# Antibody Fv edits against an Actinomycetes DUF4351 domain-containing protein

Target sequence: MSVDLSFFRSETSQRLRAEGRAEGRAEDVLLILDTRGIEVPDAARERIASCTDLDELRTWLTRAVTATTADDLFTEPEA

Starting Fv, numbered sequentially along each chain: VH: QVQLQQPGTDLVKPGASVKLSCKASGYRFTINFMHWVKQRPGQGLEWIGNILPLSGRVNQNEKFKNKATLTVDKSSSTAYMHLSSLTSEDSAVYYCAIRLVSGGYWGQGTTLTVSS VL: DIVMTQSQKFMSTSVGDRVSVTCKASQNVGSDLAWYQQKPGQSPKALIYSATNRYSGVPDRFTGSGSGTDFTLTISDVQSEDLTEYFCEQHYSLPYTFGGGTKLEIK

Co-folded model of the target and the binder:
């Protein structure tokens, strides 16, 4: 009976897909900021690009629509 | 290892065009601006412009807007600069460069010679 | 365009000395100032970012200082390999611009 090698690759495949979603979402945040002409300093760019928290990235994606500076992503906008 | 690979030399005739290449590796190409810089002997360094591969958006020094066109191929992680209507004033070393938090990285430069 | 001025095109120094290369911006560039070293026949090498911070692998004898309009690259205990050319560069506003360069020569 051969061992099903797909079992051992499933966790790795799930991690790669989660990393790809985070990378894609980070790119979407950066794309919105770039399209809107918002300057993104190197430190902010690295912070966004390295983030693996999909919920935080979704929050930043929403804020990117109205941000006037890159720092606006990292703080809740005032009502 | 961050690398920016450029051809070493290119020889072209006046009035022709050339497409200079910069193949990038060792970092996330799509999210970082690629810069192009001109250096003539005794003339110092001139910033030509940059391009964000993610969007294709170009910021360009007005001095070069009718001379240089910046593009990228994301699938090959390669940036291109097209130089048109070449004259002897275009003979220079052309660098590609990036600025990361880890460092500023430059290609080795392409020496472009425009002569008949 | 922001003009970056390195008023000394050539500076004479000796191995072991301390030398300061200056760079002045025509308008405030904050700390968006980099320093580069360029040896003959080579591409520029980044030394300093954000006016004062050394990149990894850059010897600690290189020190950047200043902000706004007046910037200095100081080389303590000059080595023979340091006798080459240095450029400042502002990336505060487009177009980005470089200083004209300062060549360090043996006295």
């Amino acid at each position: 009976m051969s061992v099903d090698l797909s079992f051992f690759r499933s966790e790795t495949s799930q991690r790669l897909r989660a990393e790809g979603r985070a990378e894609g979402r980070a790119e979407d945040v950066l794309l919105i900021l770039d399209t809107r002409g918002i300057e993104v300093p190197d430190a902010a760019r690295e912070r966004i690009a390295s983030c693996t928290d999909l919920d935080e990235l979704r929050t930043w994606l929403t804020r990117a629509v109205t941000a006037t500076t890159a720092d606006d992503l990292f703080t809740e906008p005032e009502a | 290892q961050v690398q920016l690979q450029q051809p070493g030399t290119d020889l072209v005739k006046p009035g022709a065009s050339v497409k200079l290449s910069c193949k990038a590796s060792g970092y996330r190409f799509t999210i970082n601006f690629m810069h192009w810089v001109k250096q003539r002997p005794g003339q110092g360094l001139e910033w030509i412009g940059n391009i964000l591969p993610l969007s294709g958006r170009v910021n360009q020094n007005e001095k070069f807007k009718n001379k240089a066109t910046l593009t990228v191929d994301k699938s090959s992680s390669t940036a291109y600069m097209h130089l048109s209507s070449l004259t002897s004033e275009d003979s220079a070393v052309y660098y590609c460069a990036i600025r990361l938090v880890s460092g500023g990285y430059w290609g080795q430069g392409t020496t472009l010679t425009v002569s008949s | 365009d922001i003009v970056m001025t390195q008023s000394q095109k050539f500076m004479s120094t000796s191995v072991g000395d301390r030398v300061s290369v200056t760079c002045k911006a025509s308008q405030n560039v904050g700390s968006d100032l980099a320093w580069y070293q360029q040896k003959p026949g080579q591409s520029p090498k980044a030394l300093i970012y954000s006016a004062t911070n050394r990149y990894s692998g850059v010897p600690d004898r290189f020190t950047g200082s200043g902000s706004g309009t007046d910037f200095t690259l100081t080389i303590s205990d000059v080595q023979s390999e340091d006798l080459t050319e240095y450029f400042c560069e502002q990336h505060y506003s487009l177009p980005y611009t470089f200083g004209g360069g300062t060549k360090l020569e043996i006295k």

All structures and binding effects described here are computed estimates that await experimental confirmation.

## Heavy-chain I31V and L54T

The first mutant combines heavy-chain I31V and L54T, and the modelled interaction gets weaker. In the parent sequence, I31 in CDR-H1 lies against target E27 and L30 and makes a backbone hydrogen bond to target R45, while L54 in CDR-H2 covers target E27, L30 and L31. Both edits remove nonpolar bulk, and the mutant cannot be placed reliably on the target. Either edit could be responsible, and neither is kept.

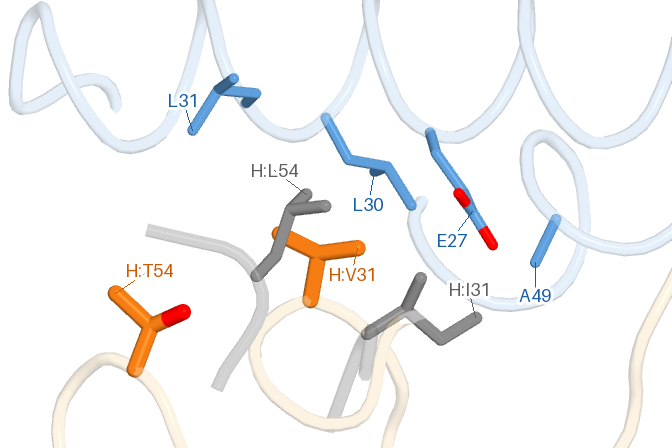
Heavy-chain I31V and L54T near target E27, L30, L31 and A49, with old side chains in gray, new ones in orange and target residues in blue. Only one of the repeated predictions is pictured each time, with dashes for its possible hydrogen bonds; some don't hold up in repeat predictions, and the text doesn't count them.

## Heavy-chain R57Y

With heavy-chain R57Y, the modelled interaction becomes much weaker. R57 in CDR-H2 rests against target D34 and forms a salt bridge with it. Tyrosine offers bulk and a hydroxyl but no positive charge, which may explain why no dependable binding arrangement emerges.

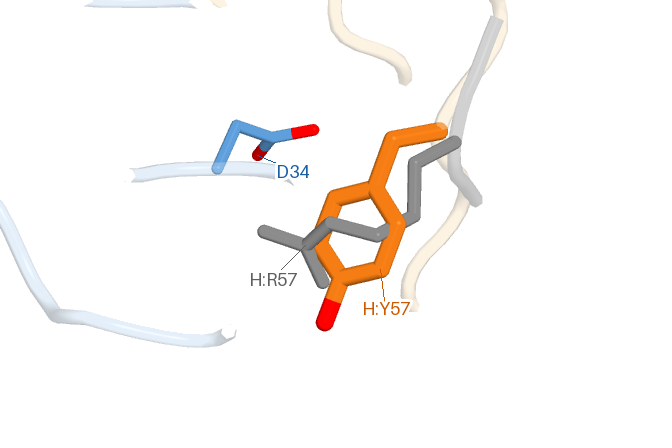
Heavy-chain R57Y beside target D34, overlaid on the parent's pose.

## Heavy-chain L52I

Heavy-chain L52I sharply weakens the modelled interaction. L52 in CDR-H2 also sits against target D34, whereas the mutant's position on the target is uncertain. Isoleucine matches leucine in size but branches closer to the backbone, so the site appears sensitive to shape.

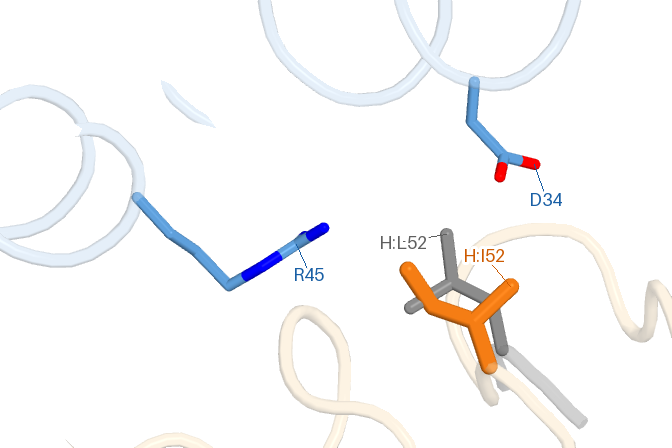
Heavy-chain L52I with target D34 and R45.

## Heavy-chain R28S and R57L

Pairing heavy-chain R28S with R57L gives a far weaker modelled interaction. R28 in CDR-H1 contacts target E23, forms a salt bridge with target E27 and hydrogen-bonds to the backbone of target A49. The mutant, which has no reliable pose, lacks both this charge and the one facing target D34. That plausibly suits an acidic surface poorly, though the two effects cannot be separated.

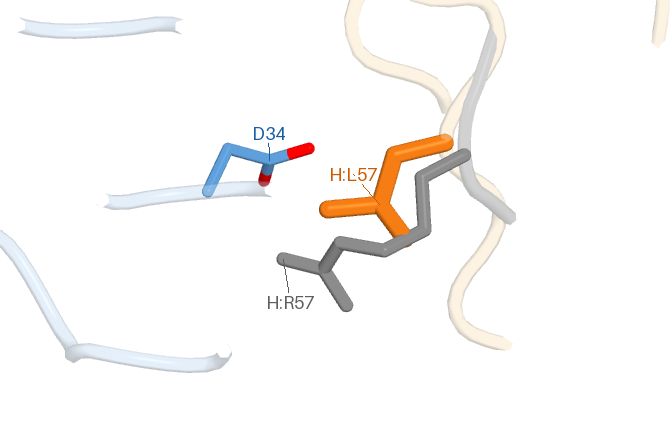
Heavy-chain R57L next to target D34, superimposed on the parent's pose.

## Heavy-chain F33S and R99S

The modelled interaction also falls steeply when heavy-chain F33S accompanies R99S. F33 in CDR-H1 only grazes target D34 and R45, and R99 in CDR-H3 only brushes target D42. Such light contacts do not explain why the mutant fails to settle on the target; one or both large side chains may support the loops.

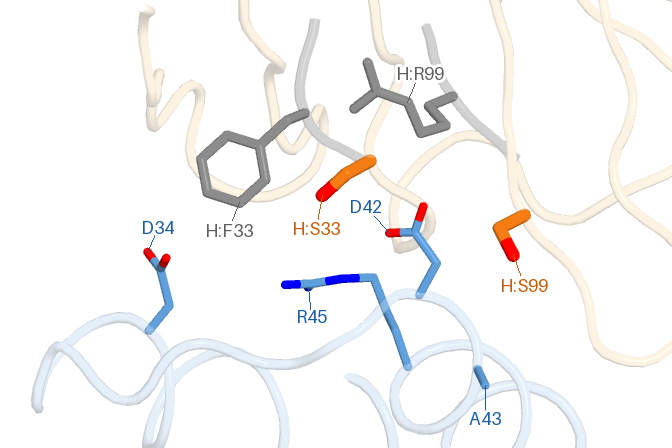
Heavy-chain F33S and R99S with target D34, D42, A43 and R45.

## Heavy-chain R28I

Heavy-chain R28I alone makes the modelled interaction much weaker. Isoleucine can neither pair with target E27 nor donate a side-chain hydrogen bond to the backbone of target A49. No trustworthy pose remains, suggesting that arginine's reach and charged tip help anchor CDR-H1.

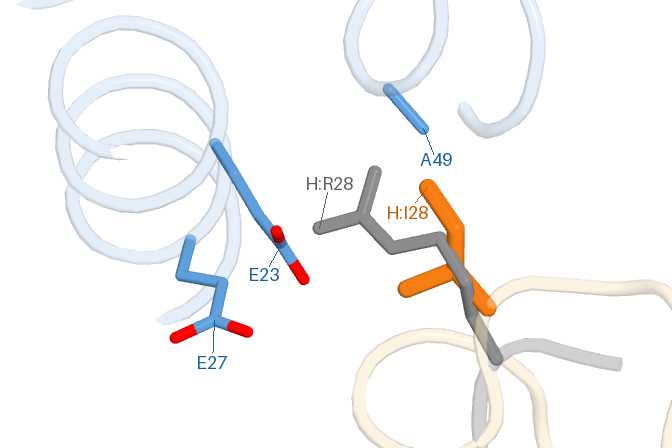
Heavy-chain R28I near target E23, E27 and A49.

## Heavy-chain R28L and R99K

Together, heavy-chain R28L and R99K greatly weaken the modelled interaction. Lysine preserves the positive charge near target D42, but leucine removes the one facing target E27, and the complex is poorly defined. The R28I result makes the lost R28 a likely cause, without clearing R99K.

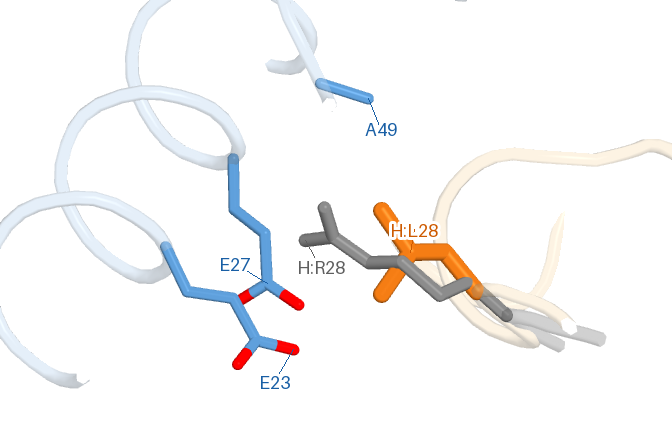
Heavy-chain R28L alongside target E23, E27 and A49.

## Heavy-chain N32Y

With heavy-chain N32Y, the modelled interaction gets stronger. N32 in CDR-H1 makes only marginal contact with target R45, whereas Y32 lies against that arginine and hydrogen-bonds to target E46. The ring probably supplies a broad packing surface while carrying its hydroxyl within reach of the glutamate. This mutant becomes the parent sequence.

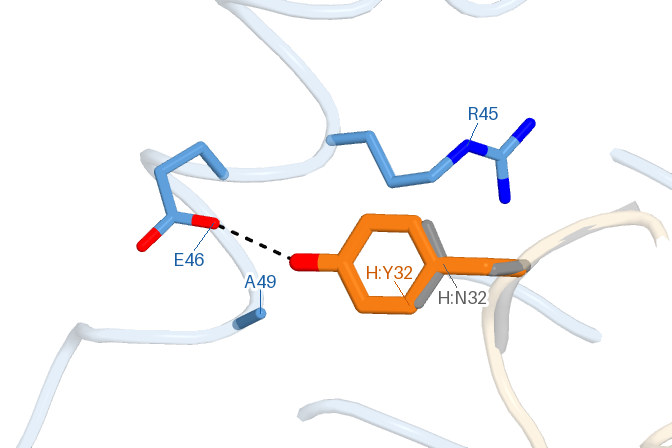
Heavy-chain N32Y with target R45, E46 and A49.

## Heavy-chain F33L

Heavy-chain F33L leaves the modelled interaction far weaker than in the new parent sequence. The light contacts of F33 with target D34 and R45 give way to no persistent contact at all. So small a loss hardly accounts for the outcome, and the ring may also brace neighbouring binder residues.

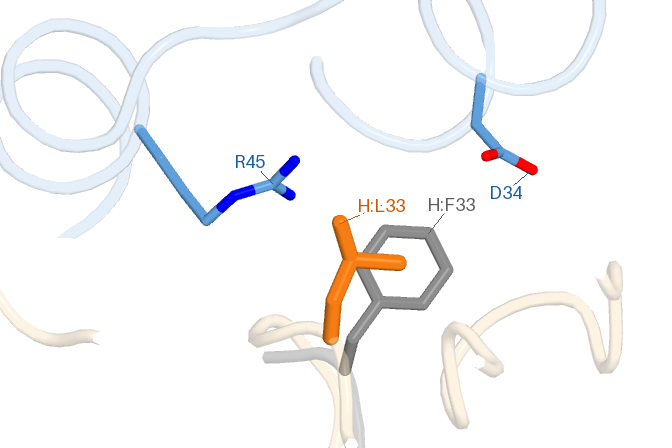
Heavy-chain F33L near target D34 and R45.

## Heavy-chain S55D

A large drop in the modelled interaction follows heavy-chain S55D. S55 in CDR-H2 hydrogen-bonds to target D34. Aspartate replaces that donor with a negative charge beside another carboxylate, and repulsion is a likely reason that the mutant finds no convincing pose.

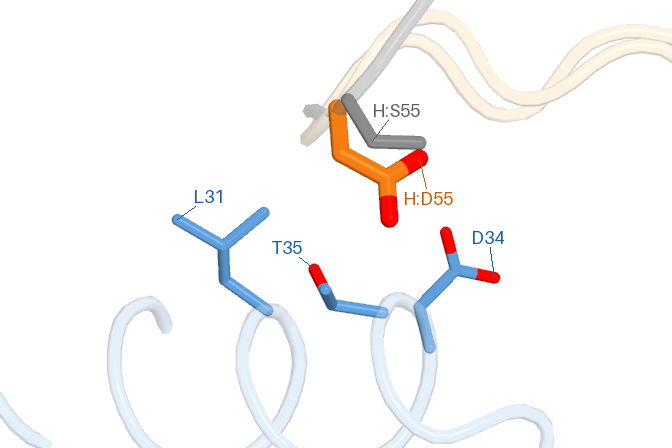
Heavy-chain S55D with target L31, D34 and T35, laid over the parent's pose.

## Heavy-chain L52Y and L54V

Combining heavy-chain L52Y and L54V makes the modelled interaction much weaker. Tyrosine adds bulk where L52 meets target D34, and valine shortens the side chain covering target E27, L30 and L31. Crowding, lost packing or both could explain the mutant's uncertain placement.

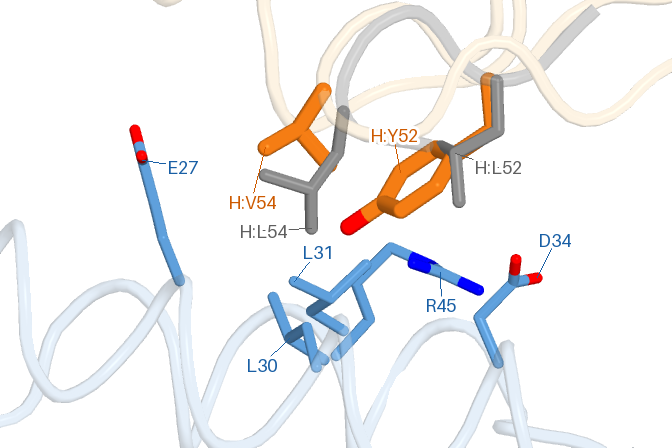
Heavy-chain L52Y and L54V with target E27, L30, L31, D34 and R45, overlaid on the parent's pose.

## Heavy-chain L54F

The modelled interaction weakens greatly with heavy-chain L54F. Phenylalanine is nonpolar like leucine, yet it yields no reliable complex. The patch formed by target E27, L30 and L31 seems to require a particular size and shape, consistent with the earlier mutants carrying threonine or valine here.

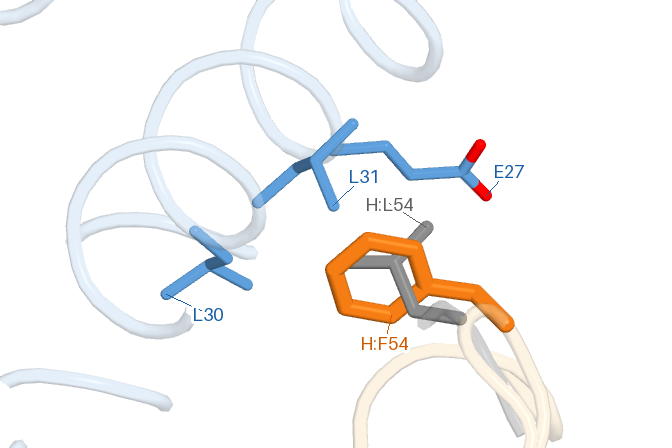
Heavy-chain L54F beside target E27, L30 and L31.

## Heavy-chain R99W

Heavy-chain R99W produces a much weaker modelled interaction. Tryptophan skims target D42 just as arginine does, so the contacts do not explain the difference. Arginine may offer a combination of charge and shape that suits CDR-H3 near this acidic residue.

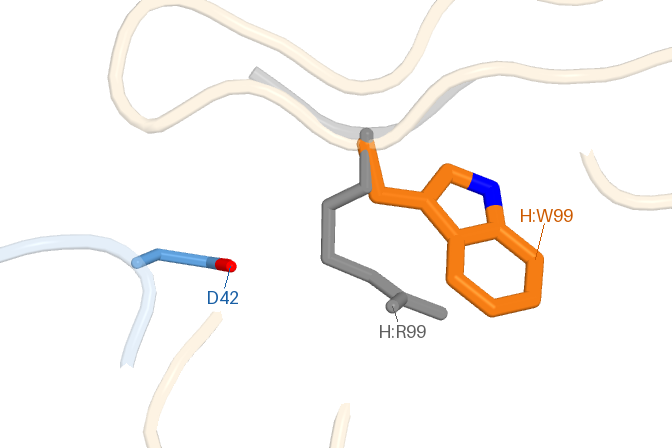
Heavy-chain R99W next to target D42.

## Heavy-chain R28Q and T30S

When heavy-chain R28Q joins T30S, the modelled interaction gets far weaker. Both original CDR-H1 residues engage target E27, R28 by a salt bridge and T30 by a hydrogen bond. Serine keeps the hydroxyl, but glutamine lacks the charge. The absence of a dependable pose fits the other R28 edits, although T30S may contribute.

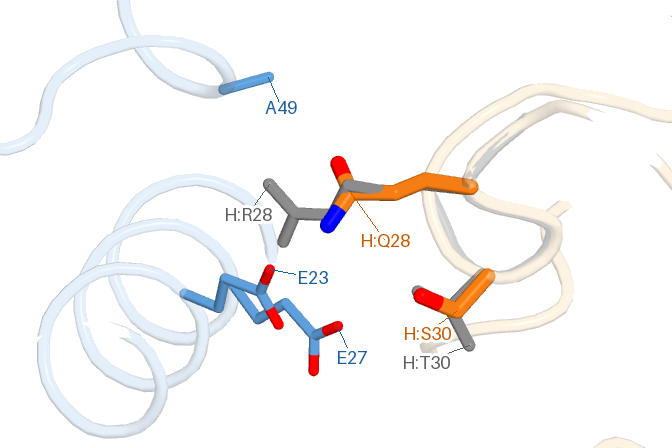
Heavy-chain R28Q and T30S with target E23, E27 and A49, superimposed on the parent's pose.

## Heavy-chain I31V

On its own, heavy-chain I31V strengthens the modelled interaction. In the parent sequence, I31 touches target E27, L30 and A49. V31 retains only the L30 packing, along with the backbone hydrogen bond to target R45, while heavy-chain F33 now rests against R45. The smaller side chain may let the loop seat better. This points to L54T as the liability in the first mutant, although that mutant also lacked Y32. The parent sequence now carries N32Y and I31V.

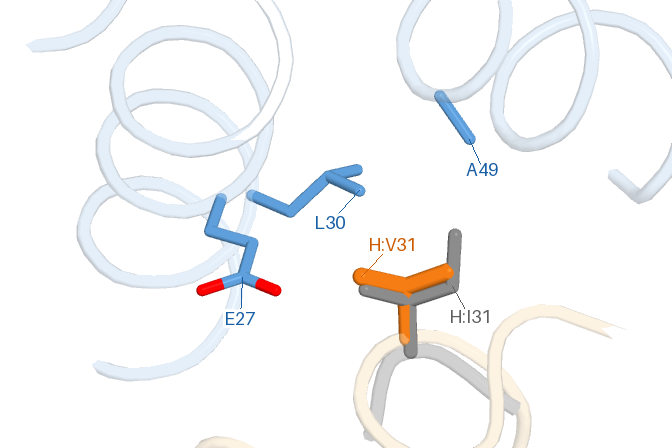
Heavy-chain I31V near target E27, L30 and A49.

## Heavy-chain R28L

Heavy-chain R28L weakens the modelled interaction by a wide margin. Here R28 contacts target E23, hydrogen-bonds to the backbones of target E23 and A49, and forms a salt bridge with target E27. Leucine can supply none of these polar links, which probably explains the unresolved pose.

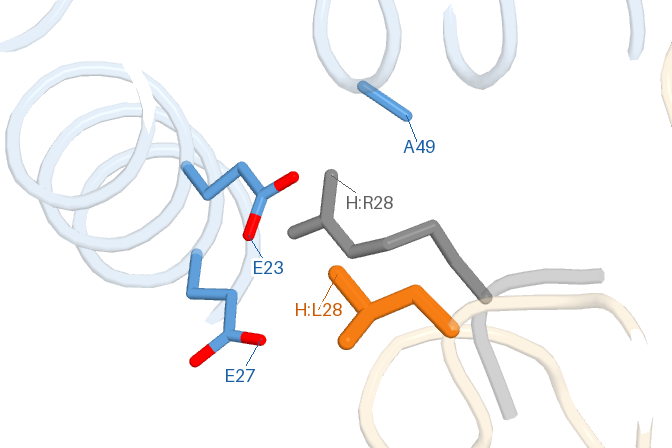
Heavy-chain R28L with target E23, E27 and A49, laid over the parent's pose.

## Heavy-chain L100R and light-chain S31N

The modelled interaction grows stronger with heavy-chain L100R and light-chain S31N. L100 in CDR-H3 has no lasting target contact, whereas R100 forms a salt bridge with target E46, and heavy-chain V101 loses its packing on that residue. Light-chain position 31, in CDR-L1, makes no consistent contact before or after. The salt bridge is the more plausible explanation, but neither edit is tested alone. Both are carried forward.

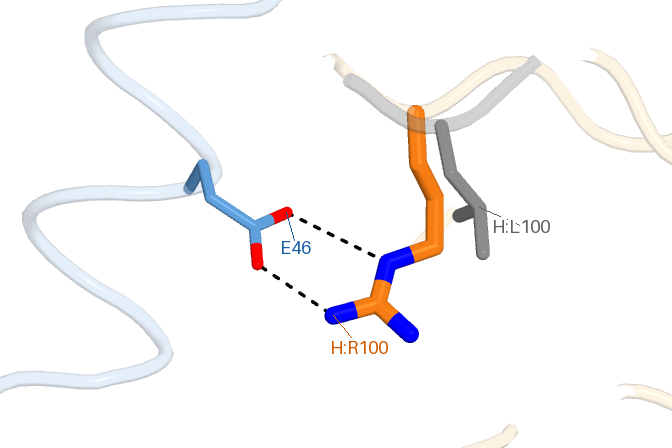
Heavy-chain L100R beside target E46.

## The resulting design

The best design carries heavy-chain I31V, N32Y and L100R with light-chain S31N. Its modelled interaction is far stronger than that of the starting Fv, and its interface is predicted with confidence.

Its sequence is: VH: QVQLQQPGTDLVKPGASVKLSCKASGYRFTVYFMHWVKQRPGQGLEWIGNILPLSGRVNQNEKFKNKATLTVDKSSSTAYMHLSSLTSEDSAVYYCAIRRVSGGYWGQGTTLTVSS VL: DIVMTQSQKFMSTSVGDRVSVTCKASQNVGNDLAWYQQKPGQSPKALIYSATNRYSGVPDRFTGSGSGTDFTLTISDVQSEDLTEYFCEQHYSLPYTFGGGTKLEIK

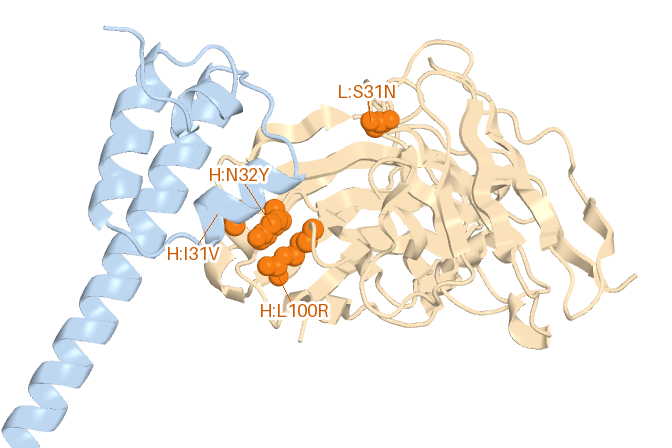
The whole final complex, with the target in pale blue, the binder in pale orange and side chains that differ from the start as orange spheres.

## What the predictions favor

The site is helical and largely acidic, and the heavy-chain loops carry the interface. The predictions favor arginine at heavy-chain position 28 near target E23 and A49, at 57 opposite target D34, at 99 against target D42 and, less certainly, at 100 opposite target E46. Hydroxyl groups suit the carboxylates, with heavy-chain T30 bonding to target E27, S55 to target D34 and Y32 to target E46.

Nonpolar positions appear to need a close fit. On the heavy chain, the predictions favor V31 and L54 against target L30, L52 against target D34, and the rings of Y32 and F33 against target R45, while V101 meets target D42 and A43. They disfavor replacing heavy-chain R28, R57 or R99, placing a negative charge beside target D34, reshaping either CDR-H2 leucine, or removing the F33 ring.